# Shaping a minibinder against an antirestriction protein

The target is an antirestriction protein from Betaproteobacteria, or possibly one domain of it. Its binding site combines helices bearing hydrophobic and charged side chains with nearby loops and strand residues.

Target sequence: MGEASPVPSPVHTAPGAITCSVVPGDERLKFLPRVFGRRYIQGETAVFTWMRRLCRNYKGGFWDFVDLSNGGFYLRLVRDEPLAICVSTNDYVGAMSADAASIVVSLFAINELLFDGAHELDDAYYALRDYAMQHTECREILRAID

Starting minibinder, 68 residues: SVTVKSAVIKDGEAYFDFSVDGEDYSFSIPLEDGYTLKDLVYLLERIYSKDGDYSDNYSVDVPLVEEQ

Computed backbone of the complex, before any changes:
Amino acid sequence: MGEASPVPSPVHTAPGAITCSVVPGDERLKFLPRVFGRRYIQGETAVFTWMRRLCRNYKGGFWDFVDLSNGGFYLRLVRDEPLAICVSTNDYVGAMSADAASIVVSLFAINELLFDGAHELDDAYYALRDYAMQHTECREILRAID
Amino acid sequence: SVTVKSAVIKDGEAYFDFSVDGEDYSFSIPLEDGYTLKDLVYLLERIYSKDGDYSDNYSVDVPLVEEQ
């Protein structure tokens, strides 16, 4: 009974898995107005500001820009070490990979823009939420954004 | 490092010639209300610099050419 090979993805719905791709260097400038529209500086700033807010030892760094196959996106801090994340509003305290932390802060940043009137980002928010649901650190991400 | 060679406003777009570690780029981006060419130069430096996001970046004076 199924012992010959590793189990595929932990979800049983293999078709429709959301994939990601890093935007190449010669397209980085065009990414921001494409995903944030007219708020491209506000959006980029919000992501970095949320990382500073949630990760007290964050001191900047290089970020990849990431497209998702379901139409979502996020900004991903390039860092090998886990980050300590503290969310004071829901008392979350935990460590997660830089990738997971980047999804958390990107969700907070997009949500901030939504509350500021950027309703065109509603689909992007939920597309990134769906990607977070399949992430190996899904539990920590969802607890941080709760 | 990022070196901005020129920045020009034309028809609501900012056109940049710049280099990143010796690799040349030419791009345009909408110049939205409330942003200046200097804001966009800082954006270029943040997204292309190997040190990325900085909380304490200093101003960088670059030659700017505005055309109508």

On the target, the helical part of the site includes Leu29, Lys30, Leu32, Pro33, Tyr40, Ile41, Glu44, Phe48 and Arg52, and a loop runs from Tyr58 to Phe62. Every mutation is in the binder, and each mutant is compared with the parent sequence, the best design up to that point. All structures and outcomes here are computed predictions, with no experimental test behind them.

## 1. Tyr25 to Arg

What happens when Tyr25, on the binder's third strand, becomes Arg? The mutant is inferior by the score and is not kept. The tyrosine rests against target Asp26, whereas the arginine only grazes it and forms no salt bridge, despite the opposite charge. Binder Leu43 also loses contact with target Glu44, and binder Tyr48 lets go of target Arg28 and the Gly25 backbone.

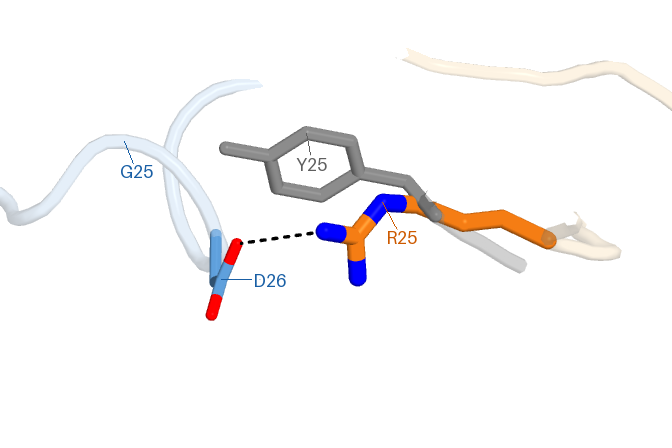
Tyr25 to Arg beside target Gly25 and Asp26, with the old side chain gray, the new one orange and target residues blue. The close-ups each come from a single predicted structure, whose polar contacts are dashed; a bond that most other predictions lack is treated as absent in the text.

## 2. Phe27 to Asp, Asp39 to Glu, Leu40 to Gln

How does Phe27 to Asp on the third strand fare with Asp39 to Glu and Leu40 to Gln in the first helix? By the score, the combination is far inferior. In the parent sequence, Phe27 lies against target Asp26, Leu29 and Lys30, Leu40 meets target Tyr40 and Ile41, and Asp39 brushes that same isoleucine. The mutant cannot be placed reliably on the target, and no single mutation can be blamed.

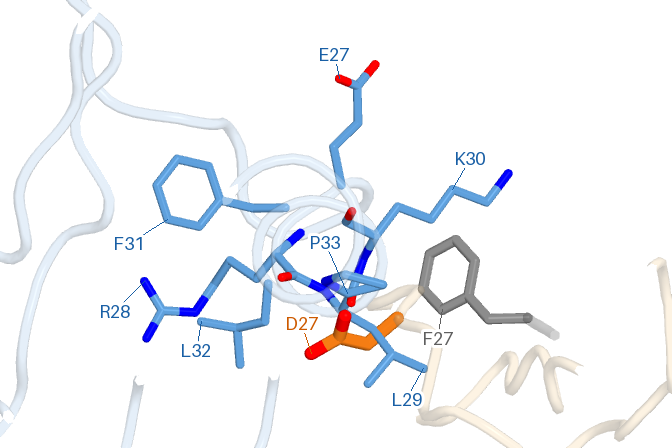
Phe27 to Asp, overlaid on the parent's pose, with target residues Glu27 through Pro33.

## 3. Gly52 to Ala

What does Gly52 to Ala do in the loop after the binder's first helix? It gives a far inferior mutant by the score. The glycine sits lightly against target Gly61 and Phe62, and with alanine no dependable complex emerges. The loop may need a backbone shape that glycine adopts easily, or may lack room for a methyl group.

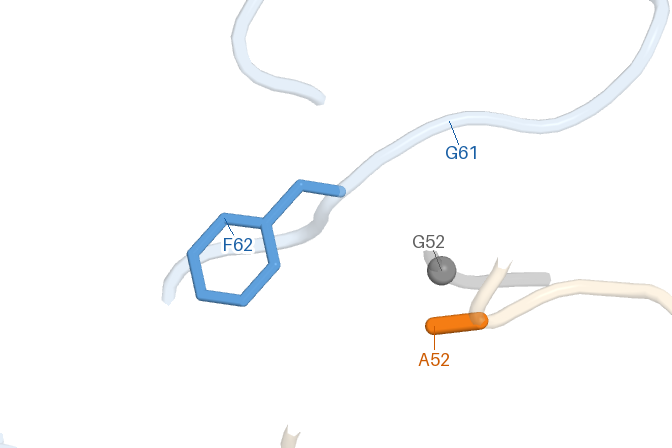
Gly52 to Ala beside target Gly61 and Phe62.

## 4. Phe27 to Met, Asp39 to Ser, Leu43 to Ile

What follows from Phe27 to Met together with two helix mutations, Asp39 to Ser and Leu43 to Ile? The result is far inferior by the score, and its docking is uncertain. Besides altering the strand's contact with target Asp26, Leu29 and Lys30, it replaces a leucine that sits against target Leu32, Tyr40 and Glu44. Isoleucine branches closer to the backbone and might fit poorly there, but its effect is not isolated.

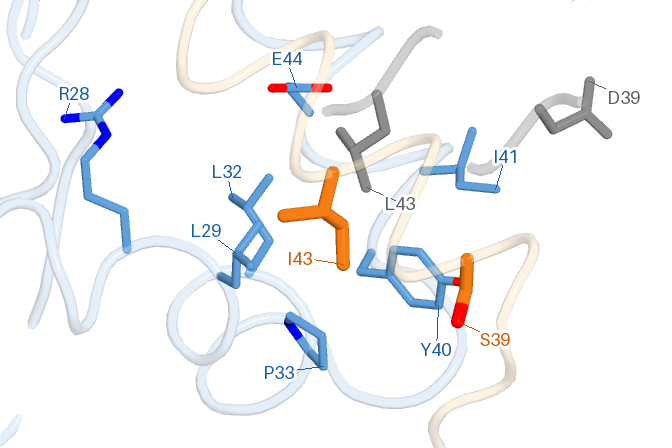
Leu43 to Ile and Asp39 to Ser near target Leu29, Leu32, Tyr40, Ile41 and Glu44.

## 5. Asp51 to Lys

How does the binder's loop respond to a charge reversal, Asp51 to Lys? The score rates it far inferior, so the starting design remains the parent sequence. The aspartate only skims target Gly61 and Phe62, yet the lysine mutant has no trustworthy placement. Such faint contacts do not explain so large a loss.

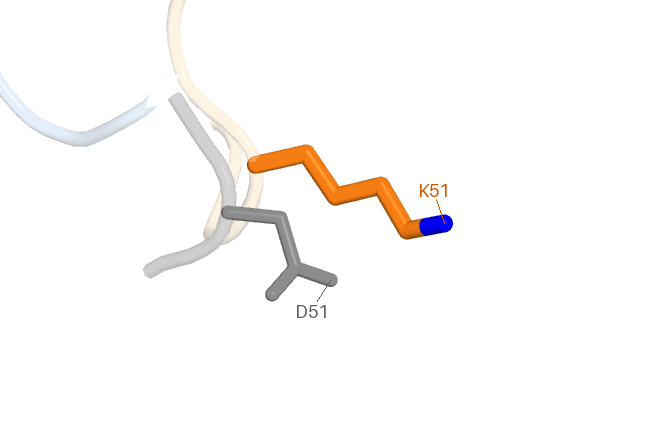
Asp51 to Lys, with no target residue close enough to be drawn.

## 6. Glu32 to Gln, Leu43 to Phe, Ser55 to Met

What comes of Leu43 to Phe in the helix, with Glu32 to Gln and Ser55 to Met in loops? This mutant is far superior by the score and becomes the parent sequence.

Binder Phe43 keeps the leucine's contacts with target Leu32, Tyr40 and Glu44 and also reaches Leu29 and Ile41, suggesting that the ring fills this largely hydrophobic patch more completely. Where binder Glu32 leans on target Arg38 and Tyr40, the glutamine hydrogen-bonds to the Arg38 backbone and lies against Tyr40 and Ile41. Binder Met55 makes no lasting contact, giving up the serine's faint touch on target Arg52.

Elsewhere, binder Lys50, Asp53 and Tyr54 gain hydrogen bonds to target Phe62, Arg52 and Tyr58, respectively. In exchange, binder Tyr35, Leu40 and Ile47 lose their respective contacts with target Gln42, Tyr40 and Leu32. This comparison cannot divide the credit among the mutations.

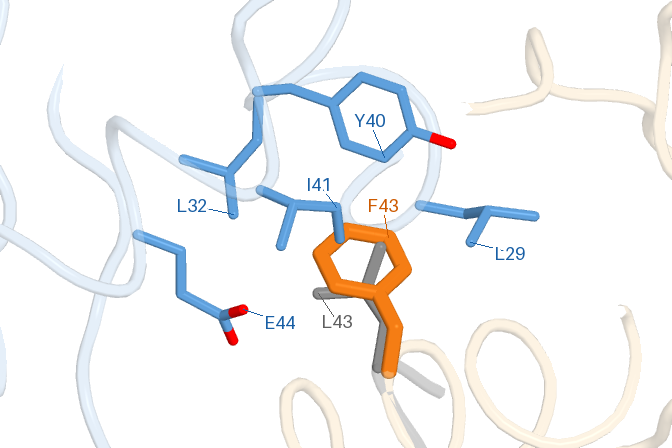
Leu43 to Phe among target Leu29, Leu32, Tyr40, Ile41 and Glu44.

## 7. Gly52 to Ala

How does Gly52 to Ala behave in the new parent sequence? Again it is far inferior by the score. The glycine now shares a backbone hydrogen bond with target Gly61, while the mutant has no reliable bound arrangement. Alanine has the same backbone groups, so the likelier problem is crowding or loop shape.

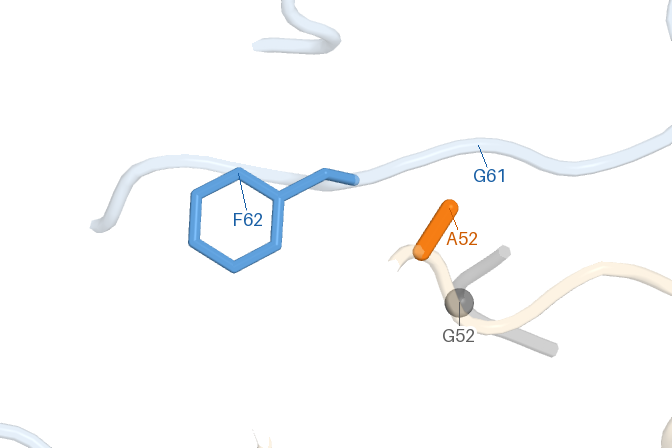
Gly52 to Ala next to target Gly61 and Phe62.

## 8. Arg46 to Asn

What is the effect of Arg46 to Asn in the binder's first helix? By the score it is far inferior, and the complex becomes uncertain. The arginine forms a salt bridge with target Glu44 and lies against target Phe48. Short, neutral asparagine cannot supply the charge and probably lacks the reach.

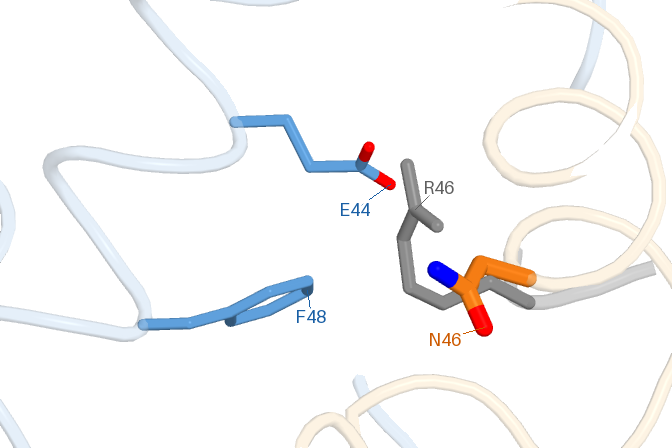
Arg46 to Asn beside target Glu44 and Phe48.

## 9. Asp51 to Glu

What does Asp51 to Glu, which keeps the loop's charge, do? It proves far inferior by the score. The aspartate's backbone hydrogen-bonds to that of target Gly61, whereas the glutamate mutant cannot be positioned with confidence. Negative charge alone is evidently insufficient, and the shorter side chain may help hold the loop in shape.

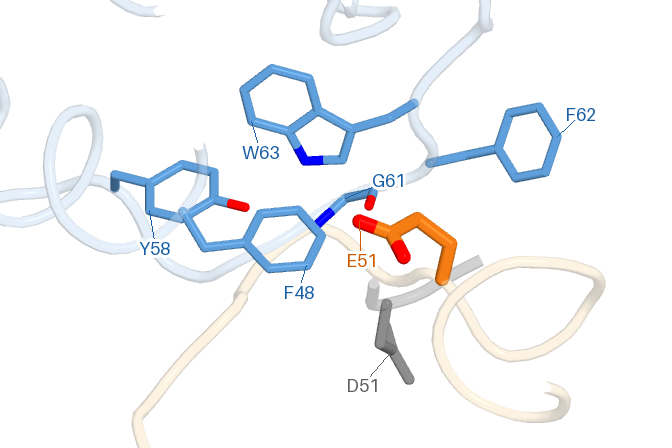
Asp51 to Glu, overlaid on the parent's pose, near target Phe48, Tyr58, Gly61, Phe62 and Trp63.

## 10. Tyr25 to Arg, Leu40 to Met, Gly52 to Ala

How do Tyr25 to Arg, Leu40 to Met and Gly52 to Ala perform together? They are far inferior by the score, with no dependable docking. Binder Leu40 now only brushes target Tyr40 and Ile41, while the tyrosine meets target Asp26 and the glycine bonds to target Gly61. Gly52 to Ala could account for the loss alone, so little can be learned about the methionine.

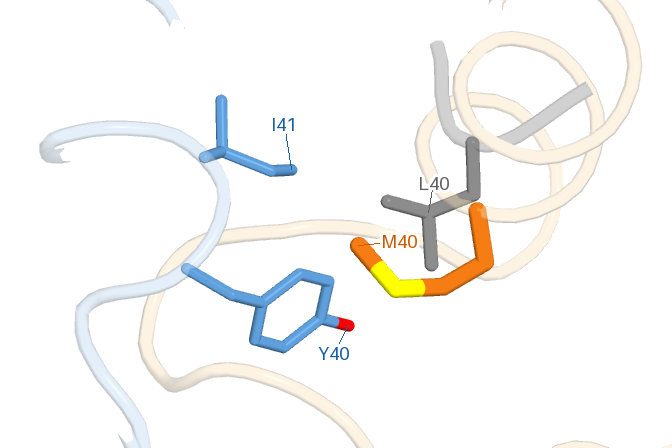
Leu40 to Met beside target Tyr40 and Ile41.

## 11. Phe18 to Tyr, Tyr25 to Arg, Gly52 to Ala

What if Phe18 to Tyr, on the second strand, accompanies Tyr25 to Arg and Gly52 to Ala? The mutant is far inferior by the score, and its position is unresolved. Binder Phe18 touches target Leu29, a nonpolar partner with nothing to offer a hydroxyl. However, each of the other mutations is harmful alone, which obscures any effect of the new tyrosine.

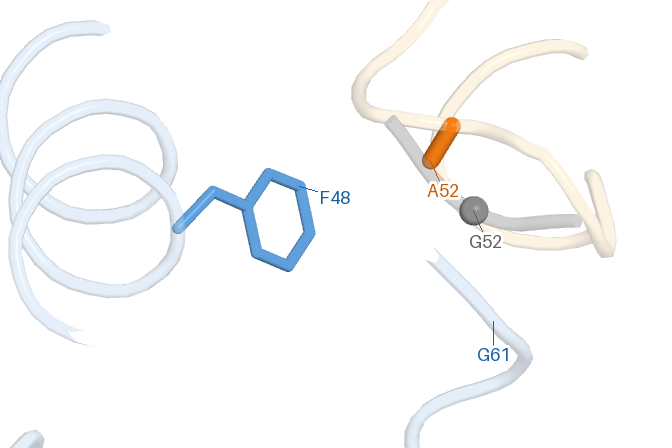
Gly52 to Ala near target Phe48 and Gly61.

## 12. Asp51 to Lys

How does Asp51 to Lys fare in the current parent sequence? The score again marks it far inferior. A complex with a backbone bond from this residue to target Gly61 gives way to an uncertain one. Since both lysine and glutamate do poorly, the position seems to depend on aspartate's particular geometry.

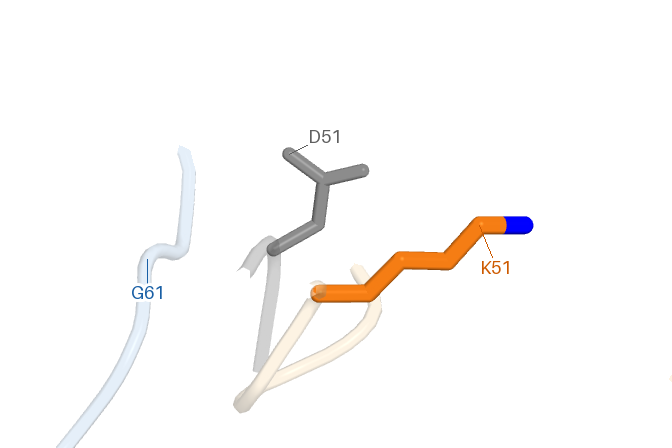
Asp51 to Lys beside target Gly61.

## 13. Phe18 to Tyr, Asp51 to Lys, Gly52 to Ala

What results from combining Phe18 to Tyr, Asp51 to Lys and Gly52 to Ala? This mutant is far inferior by the score and yields no reliable complex. It alters the ring against target Leu29 and both residues that bond to the backbone of target Gly61. Either loop mutation could explain the drop.

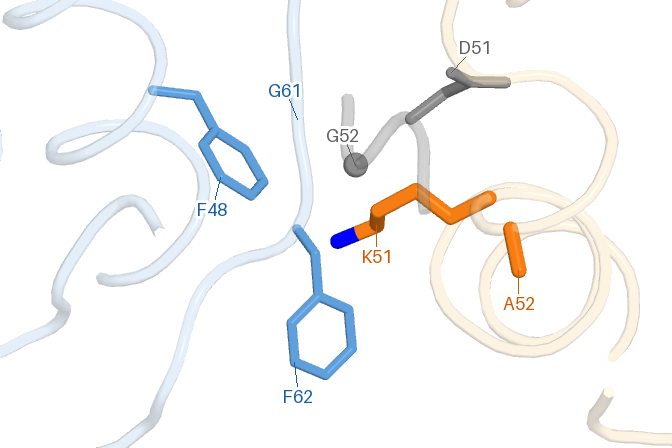
Asp51 to Lys and Gly52 to Ala, overlaid on the parent's pose, near target Phe48, Gly61 and Phe62.

## 14. Phe27 to Glu

What does Phe27 to Glu do by itself on the third strand? It is far superior by the score and is carried into the parent sequence. The phenylalanine rests on target Leu29 and Lys30, while the glutamate only grazes these and target Asp26. Next door, the backbone of binder Ser28 gains a hydrogen bond to target Lys30.

An acid may suit the surroundings of that lysine, but no salt bridge appears, and the contacts explain the gain only partly. The earlier losses with Asp or Met here involve other mutations too, so they do not show that a ring is required.

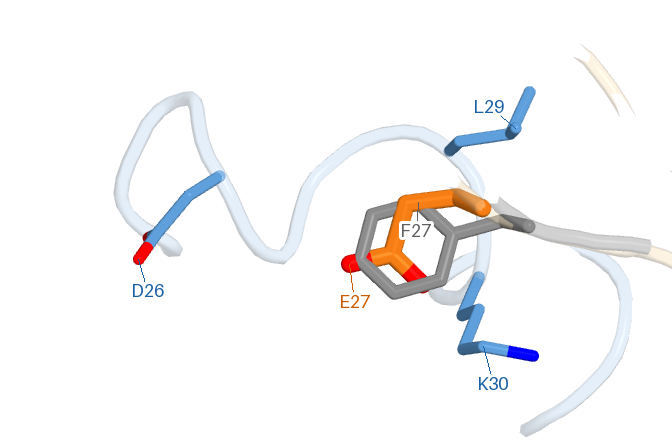
Phe27 to Glu beside target Asp26, Leu29 and Lys30.

## 15. Tyr25 to His, Glu27 to Gln, Pro30 to Thr

How does the third strand take Tyr25 to His, Glu27 to Gln and Pro30 to Thr? By the score, the mutant is far inferior. The histidine loses the tyrosine's contact with target Asp26, and the glutamine settles against target Leu29. The threonine keeps the backbone hydrogen bond to target Tyr40 but loses the proline's contact with target Pro33.

Binder Gln32 gains packing against target Arg38, while binder Phe18 and Arg46 part from target Leu29 and Phe48, respectively. The lost packing may explain the outcome, though no mutation is isolated.

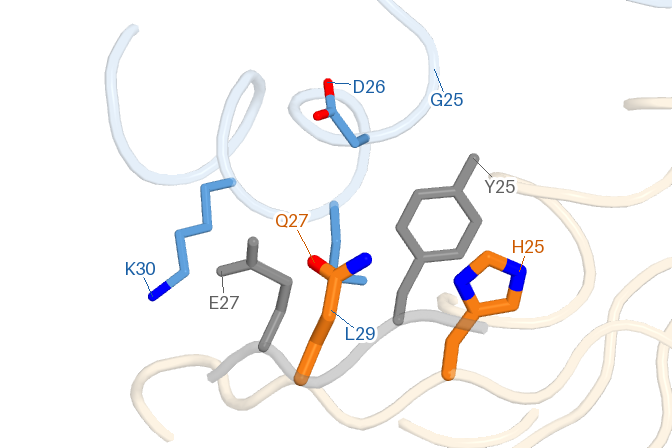
Glu27 to Gln and Tyr25 to His near target Gly25, Asp26, Leu29 and Lys30.

## 16. Asp53 to His

What happens with Asp53 to His in the binder's loop? The mutant is far inferior by the score and lacks a reliable placement. The aspartate forms a salt bridge with target Arg52, hydrogen-bonds to target Tyr58 and nestles against target Phe48. Bulkier and mostly neutral, histidine probably cannot reproduce this network.

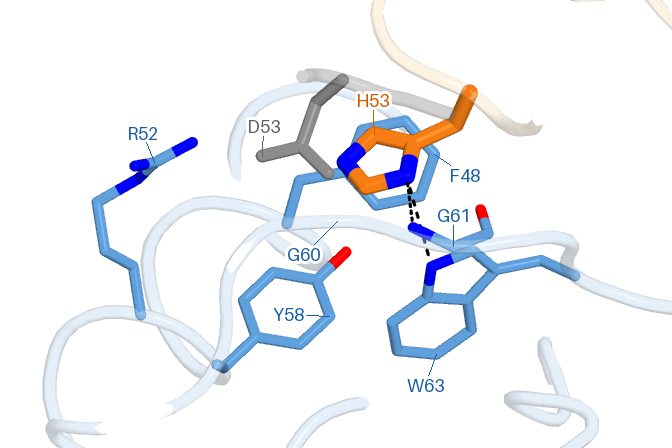
Asp53 to His among target Phe48, Arg52, Tyr58 and Trp63.

## 17. Gln32 to Glu

What does Gln32 to Glu, restoring the starting loop residue, do? It is far inferior by the score, so glutamine stays. The glutamate rests on target Arg38 and Tyr40 but loses the Ile41 contact and the hydrogen bond to the Arg38 backbone. Binder Glu27 gains contact with target Leu29.

Glutamine's amide can donate a hydrogen bond to a backbone carbonyl, which a carboxylate cannot, and this probably explains the preference. The single reversal shows that the glutamine from mutant 6 matters in its own right.

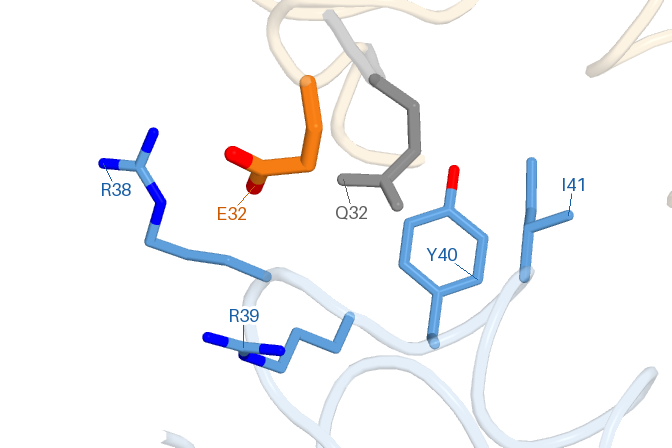
Gln32 to Glu beside target Arg38, Arg39, Tyr40 and Ile41.

## What this target wants from a binder

The best design is mutant 14, far superior to the start by the score and with a confidently predicted interface. It carries Phe27 to Glu, Glu32 to Gln, Leu43 to Phe and Ser55 to Met.

Final sequence: SVTVKSAVIKDGEAYFDFSVDGEDYSESIPLQDGYTLKDLVYFLERIYSKDGDYMDNYSVDVPLVEEQ

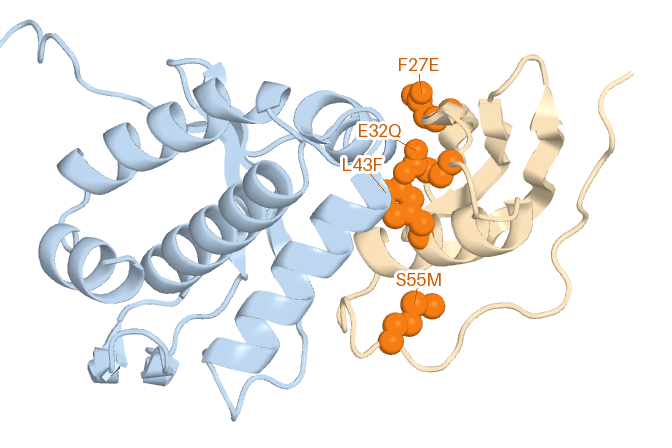
The final complex, with the target pale blue, the binder pale orange and side chains that differ from the start as orange spheres.

The predictions favor hydrophobic cover for the patch around target Leu29, Leu32, Pro33, Tyr40 and Ile41. Binder Phe18, Ile29, Pro30, Tyr35, Phe43, Leu44 and Ile47 supply it, although Phe43 is never tested alone. Around this patch, they favor binder Tyr25 against target Asp26, an acidic glutamate at binder position 27, and the amide of binder Gln32 at the backbone of target Arg38. They also favor two charge pairs, binder Arg46 with target Glu44 and binder Asp53 with target Arg52.

Along target Gly61 and Phe62, the modelled interface relies on backbone pairing with a binder loop that does best with Asp51 and Gly52 intact. The changes to avoid are enlarging either of those residues, removing either salt bridge, and assuming that an opposite charge near a charged target residue must help, as binder Arg25 and Glu32 both illustrate.